# Mutating a minibinder against pertussis toxin subunit 5

The binder covers a surface of Bordetella pertussis toxin subunit 5 where an exposed strand edge runs beside a largely hydrophobic helical face, bordered by polar and acidic side chains. All structures and outcomes here are computed, not measured.

Target sequence: MQRQAGLPLKANPMHTIASILLSVLGIYSPADVAGLPTHLYKNFTVQELALKLKGKNQEFCLTAFMSGRSLVRACLSDAGHEHDTWFDTMLGFAISAYALKSRIALTVEDSPYPGTPGDLLELQICPLNGYCE

Starting 92-residue binder: MIESVRVRVPLPEAYRAIRRLFRELGREDPDAEVELEAAPDPDDERYIVLIAHLRSRSGRTASYRAVRFRLGGDLADIEIIRDSEAIALVRR

Structure prediction before any mutation:
């Protein structure tokens, strides 16, 4: 599945290649320092959406719904994004999806705390009146 | 008093207006909690509203419809609303 329209010009492939080679050779295993599980949820809709203040940072949270599936709750903070457009872009997609009643695909990293929303890593609006593949 | 501004603007400008409103509500009382919650517009399903929920440090609350919003292609119809009576009730 190709998700890249173009390669980032500032990517550092030399470091990426070195990490891959070390893993292939089996010199060390970084698996035990991997992050929390992530999940891809396709063809959900935005049921709830709220923008909140969390200290000096803004955060938005959404609840994603699909009939017959458990609700998915995820949030994104603007912390660490003071100098880029990531938070604004993701919030714009979320508001648009809610207003259009569009299906979405979202990638969520589990929270380490039971019962708390996960971290929203990716958000994609499916075709209007259509489905994400 | 209820004051409002209605405009038809490109989507990025509408999102910035929502962020600006949210920051302005947060500055009214820095110790208060502010949330904008999306909900359907009960009068016209093409619109959504963002409901401002304000809670003071002492626990007083007020809510009011702060944004009415509809997408129309590349433009958004957006109404930004300030209800000074609701804000004042929280700050009392």
């Amino acid at each position: 599945m190709q998700r890249q329209a173009g390669l980032p010009l500032k990517a550092n492939p030399m470091h990426t290649i070195a990490s891959i080679l070390l893993s292939v050779l089996g010199i060390y295993s970084p698996a035990d320092v991997a992050g929390l599980p992530t999940h891809l949820y396709k063809n959900f809709t935005v049921q709830e959406l709220a923008l909140k203040l969390k200290g000096k940072n803004q955060e938005f949270c959404l609840t994603a719904f699909m009939s017959g599936r458990s609700l998915v709750r995820a949030c994104l903070s603007d912390a660490g994004h003071e100098h880029d457009t990531w938070f604004d872009t993701m919030l714009g997609f979320a508001i648009s999806a809610y207003a259009l009643k569009s299906r979405i695909a979202l990638t969520v990293e589990d929270s380490p705390y039971p019962g708390t929303p996960g971290d929203l890593l990716e958000l994609q609006i499916c075709p209007l009146n259509g489905y994400c593949e | 008093m209820i004051e409002s501004v209605r405009v038809r603007v490109p989507l990025p400008e509408a999102y910035r207006a929502i962020r600006r409103l949210f920051r302005e509500l947060g500055r009214e009382d820095p110790d208060a909690e502010v949330e904008l919650e999306a909900a359907p517009d009960p009068d016209d399903e093409r619109y959504i509203v963002l409901i401002a929920h304000l809670r003071s440090r002492s626990g007083r609350t007020a809510s009011y419809r702060a944004v009415r919003f509809r997408l129309g292609g590349d433009l958004a119809d957006i109404e930004i609303i300030r209800d000074s009576e609701a804000i004042a009730l929280v700050r009392r």

The binder's second strand pairs with target L49, L51 and L53, while its first helix and its third and fourth strands meet the helical face. Residues below belong to the binder unless marked as the target's. Each mutant is made from, and compared with, the best design so far.

## V7→P

Problem: What does proline do in the first strand?

Solution: V7→P is expected to reduce affinity. V7 has no steady target contact, yet the mutant cannot be placed confidently. Proline lacks a backbone NH and may disrupt the binder's sheet.

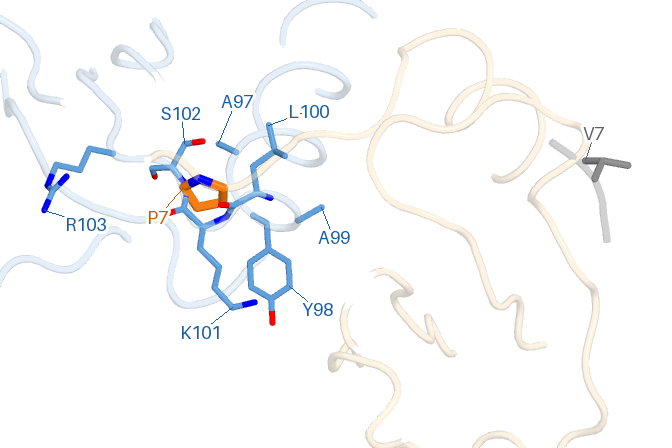
V7→P overlaid on the earlier pose near target A97 to R103, with the old side chain gray, the new orange and target residues blue. In every panel, a dashed line is a polar contact in that particular model; a bond that most other predictions lack is treated as absent in the text.

## R23→P

Problem: How does proline fare in the first helix?

Solution: R23→P is expected to reduce affinity sharply. R23 only grazes target Q58, so the absence of a reliable pose probably reflects proline distorting the helix.

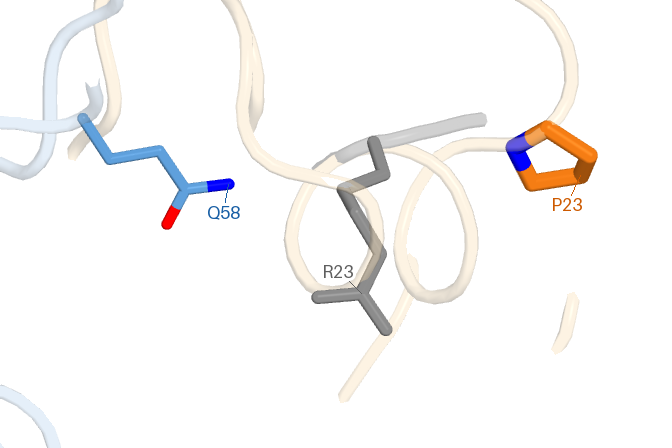
R23→P overlaid on the earlier pose, beside target Q58.

## F22→L

Problem: What happens when leucine replaces this first-helix ring?

Solution: F22→L is expected to enhance affinity greatly and is carried forward. Both side chains rest against target L51, K52, L53 and Q58. With the partners unchanged, the smaller, flexible leucine presumably fits better while remaining hydrophobic.

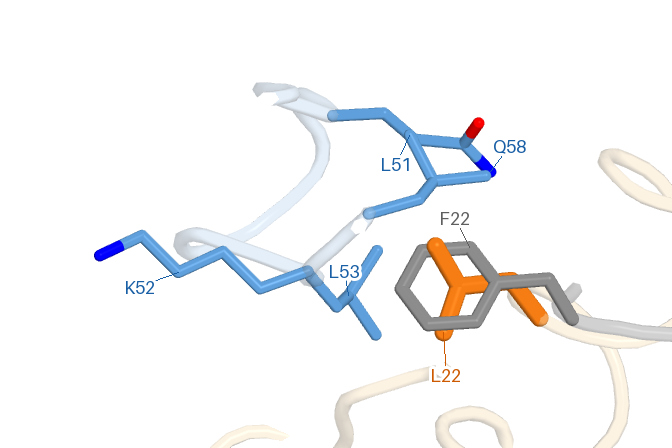
F22→L with target L51, K52, L53 and Q58.

## Y15→L, V34→D, A39→M

Problem: What follows from changing the first helix and second strand together?

Solution: Y15→L, V34→D and A39→M are expected to reduce affinity severely, and no dependable pose emerges. Previously, Y15 hydrogen-bonds to target G92 and S96, V34 pairs with the backbone of target L53, and A39 brushes target Y98. Aspartate suits strands poorly and may loosen the pairing, though no mutation is isolated.

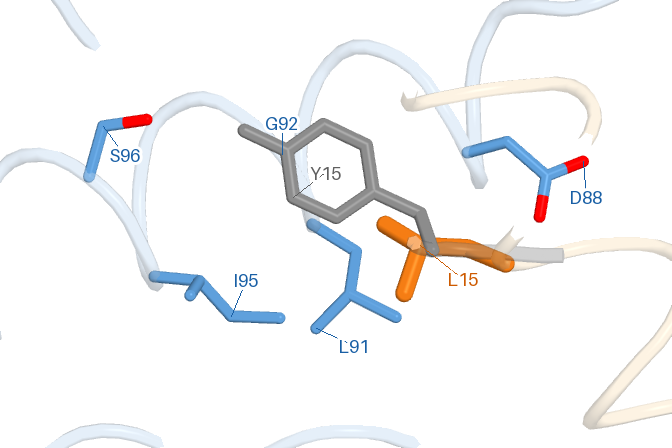
Y15→L with target D88, L91, G92, I95 and S96.

## I87→L

Problem: Does swapping isomers in the second helix matter?

Solution: I87→L is expected to reduce affinity substantially. Neither residue steadily contacts the target, but the binder shifts, separating Y15, R19 and E35 from target S96, L91 and A50, respectively. Altered packing within the binder may be responsible.

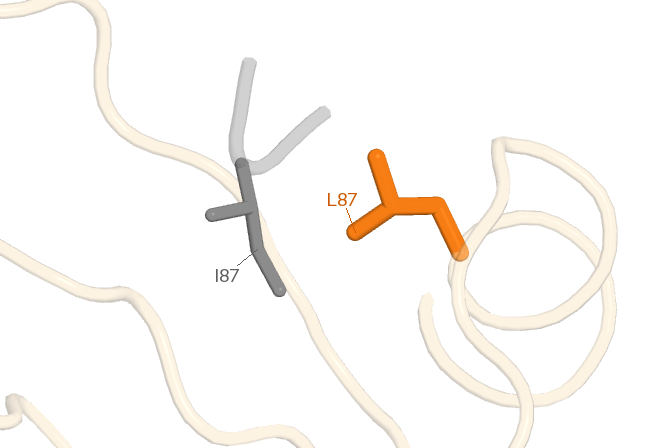
I87→L, with the old binder overlaid on the new pose.

## L22→A, L89→A, R91→A

Problem: What do these alanines in the two helices do?

Solution: Reduced affinity is expected from L22→A, L89→A and R91→A. A22 scarcely reaches target L51, L53 and Q58, against which leucine sits closely. Lost packing is a plausible cause, although positions 89 and 91, without steady target contacts, could act indirectly.

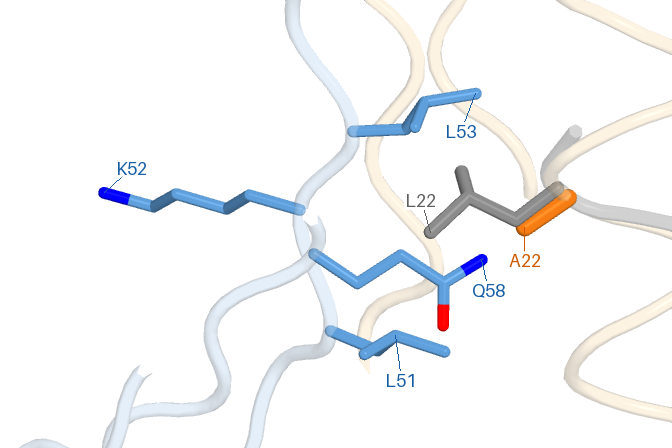
L22→A with target L51, K52, L53 and Q58.

## F69→H

Problem: How does histidine compare with phenylalanine in the fourth strand?

Solution: F69→H is expected to reduce affinity greatly. F69 lies against target I95 and A99, whereas histidine holds no steady contact. The binder moves, and Y15 loses its hydrogen bonds to target G92 and S96 while meeting target D88. A polar ring seems ill suited to this hydrophobic patch.

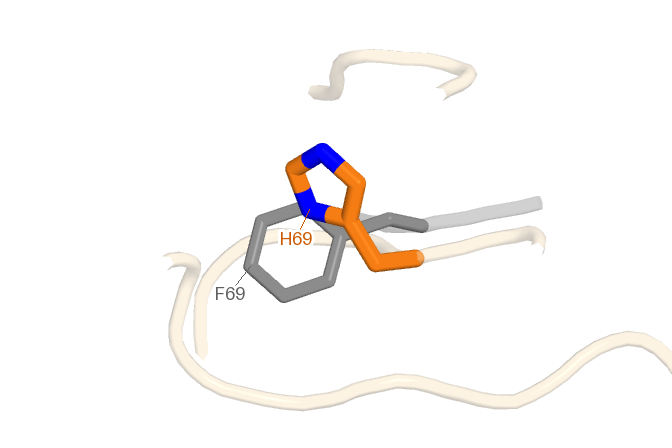
F69→H, with the old binder overlaid on the new pose.

## R19→Y, L22→V, L36→F

Problem: What comes of two aromatics and a valine at the interface?

Solution: R19→Y, L22→V and L36→F are expected to reduce affinity steeply, leaving the pose uncertain. Tyrosine cannot reproduce the salt bridges from R19 to target D78 and D88. Valine may underfill the site of L22, and phenylalanine may disturb backbone pairing with target L51. Their individual shares are unknown.

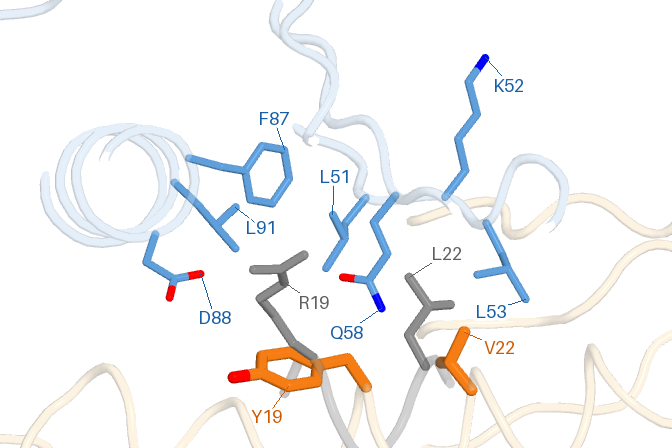
R19→Y and L22→V overlaid on the earlier pose, near target L51, L53, Q58 and D88.

## G26→K

Problem: What does adding a side chain at this first-helix glycine do?

Solution: G26→K is expected to reduce affinity. Lysine settles against target L53, which glycine only skims, but V34 loses its backbone hydrogen bond to that same residue. The new contact apparently cannot repay the lost pairing.

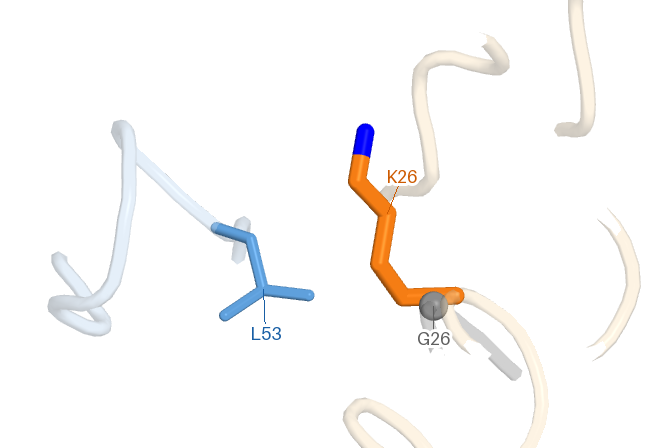
G26→K beside target L53.

## E45→W

Problem: What is the effect of tryptophan in this loop?

Solution: E45→W is expected to leave affinity about the same and is not kept. Either side chain merely brushes target K101, suggesting a peripheral position.

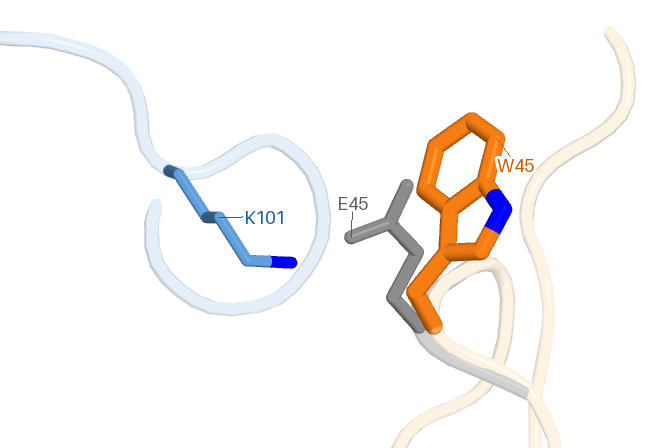
E45→W beside target K101.

## L11→R, D29→V, G72→V

Problem: How do these mutations in the first helix, a loop and the fourth strand combine?

Solution: L11→R, D29→V and G72→V are expected to enhance affinity, and all are carried forward. L11 has no steady target contact, but R11 hydrogen-bonds to target S96. Positions 29 and 72 stay unengaged. Elsewhere, A38 gains a backbone hydrogen bond to target Y98 and L71 meets target A99, while Y15 loses its bond to target G92. Arginine's long polar reach may help, but the credit belongs to the set.

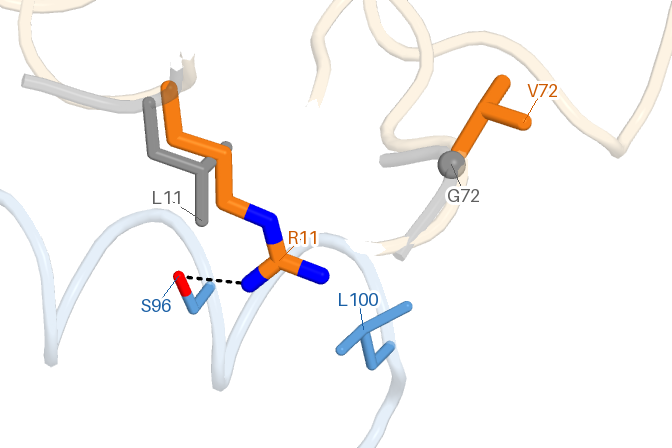
L11→R and G72→V with target S96 and L100.

## G26→F

Problem: How does an aromatic ring fare at this helical position?

Solution: A large reduction in affinity is expected from G26→F. Glycine lightly touches target L53, while phenylalanine yields no trustworthy pose. Together with the lysine mutant, this suggests little room beside the paired strands.

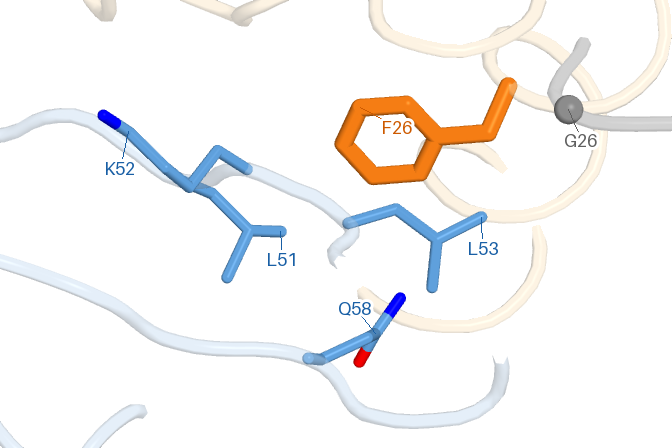
G26→F with target L51, K52, L53 and Q58.

## Y15→L

Problem: What does this first-helix mutation do alone?

Solution: Y15→L is expected to leave affinity essentially unchanged, and tyrosine stays. Leucine trades contacts with target G92, I95 and S96 for others with target D88 and L91, perhaps an even exchange. This points toward V34→D or A39→M in the earlier triple mutant, though the background now differs.

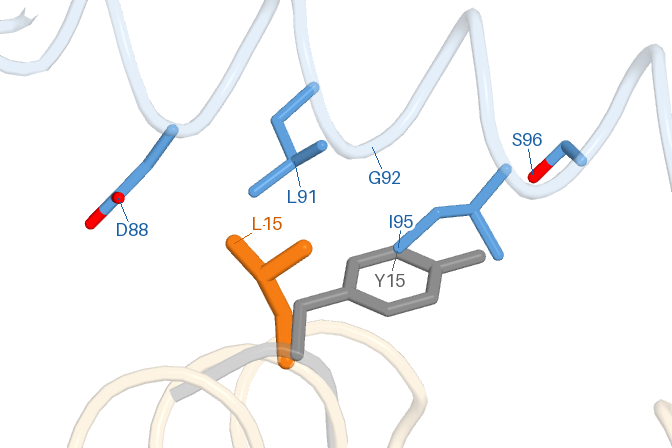
Y15→L with target D88, L91, G92, I95 and S96.

## Y15→H, V34→Y, L71→K

Problem: What happens when the first helix and the second and fourth strands all change?

Solution: Y15→H, V34→Y and L71→K are expected to reduce affinity sharply, with no convincing placement. L71 lies against target S96, A99 and L100, a mostly nonpolar patch where lysine's charge may be costly. Disturbing the bonds from Y15 to target S96 or from V34 to target L53 could also contribute.

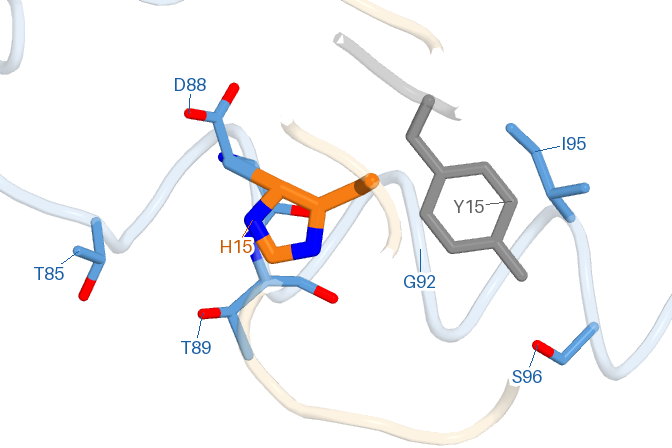
Y15→H near target D88, G92, I95 and S96.

## R19→Q, E35→D, L36→I

Problem: What results from glutamine in the first helix and two related residues in the second strand?

Solution: R19→Q, E35→D and L36→I are expected to reduce affinity greatly, and the pose is unresolved. Neutral glutamine cannot form arginine's salt bridges. The other mutations may also matter, since E35 contacts target A50 and K52, and L36 pairs with target L51.

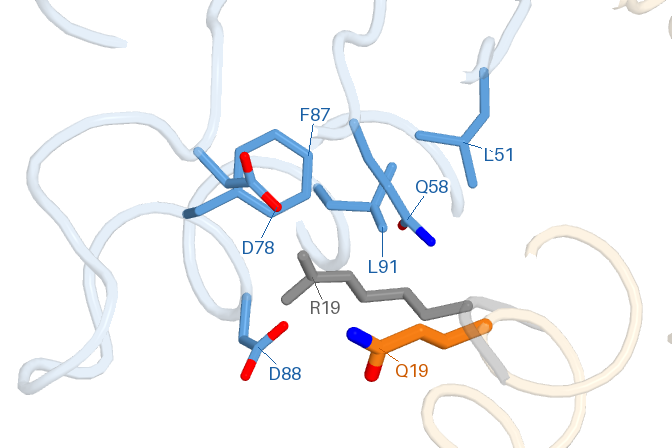
R19→Q overlaid on the earlier pose, near target Q58, D78, F87 and D88.

## R11→Q, I18→F, E37→W

Problem: How do a glutamine and two aromatics fare across the first helix and second strand?

Solution: Strongly reduced affinity is expected from R11→Q, I18→F and E37→W. Q11 loses the hydrogen bond to target S96, F18 lacks isoleucine's faint contacts with target L51 and I95, and position 37 grazes target Y98 instead of target L49 and A50. The binder shifts, drawing L22 off target L51 and K52. Added bulk may be responsible, but the effects cannot be separated.

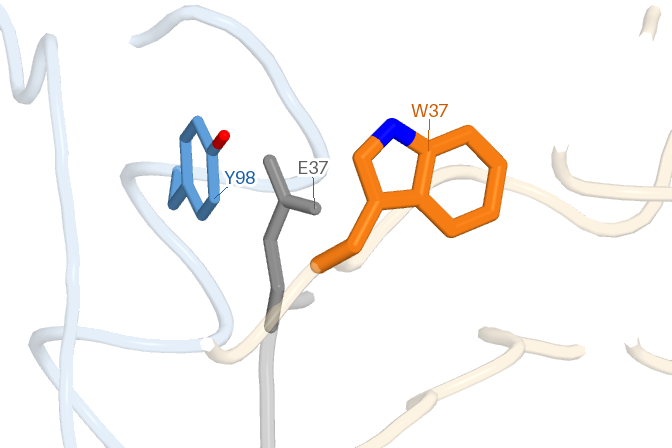
E37→W near target Y98, with the old binder overlaid on the new pose.

## What the target wants

The best design overall carries L11→R, F22→L, D29→V and G72→V. Its interface is confidently modelled, and its predicted affinity is far above that of the start.

Final sequence: MIESVRVRVPRPEAYRAIRRLLRELGREVPDAEVELEAAPDPDDERYIVLIAHLRSRSGRTASYRAVRFRLVGDLADIEIIRDSEAIALVRR

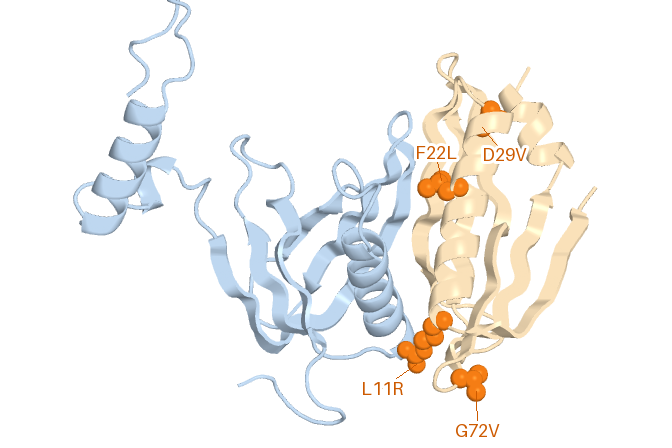
The final complex, with the target pale blue, the binder pale orange and side chains that differ from the start as orange spheres.

The predictions favor a binder strand whose backbone at V34, L36 and A38 pairs with target L53, L51 and L49. On the neighboring helix, they favor a medium hydrophobic side chain at 22, glycine at 26, and arginine at 19 to reach target Q58, D78 and D88. R11 adds a hydrogen bond to target S96, although support for both arginines comes from combined mutations. Position 15 accepts tyrosine or leucine. Hydrophobic I48, F69 and L71 cover the target helix around I95, Y98, A99 and L100.

The predictions disfavor proline in the first strand or helix, bulk at 26, a polar ring at 69, and probably a very small side chain at 22 or a charge at 71. They also favor keeping I87, since even a conservative change outside the interface can shift the whole binder.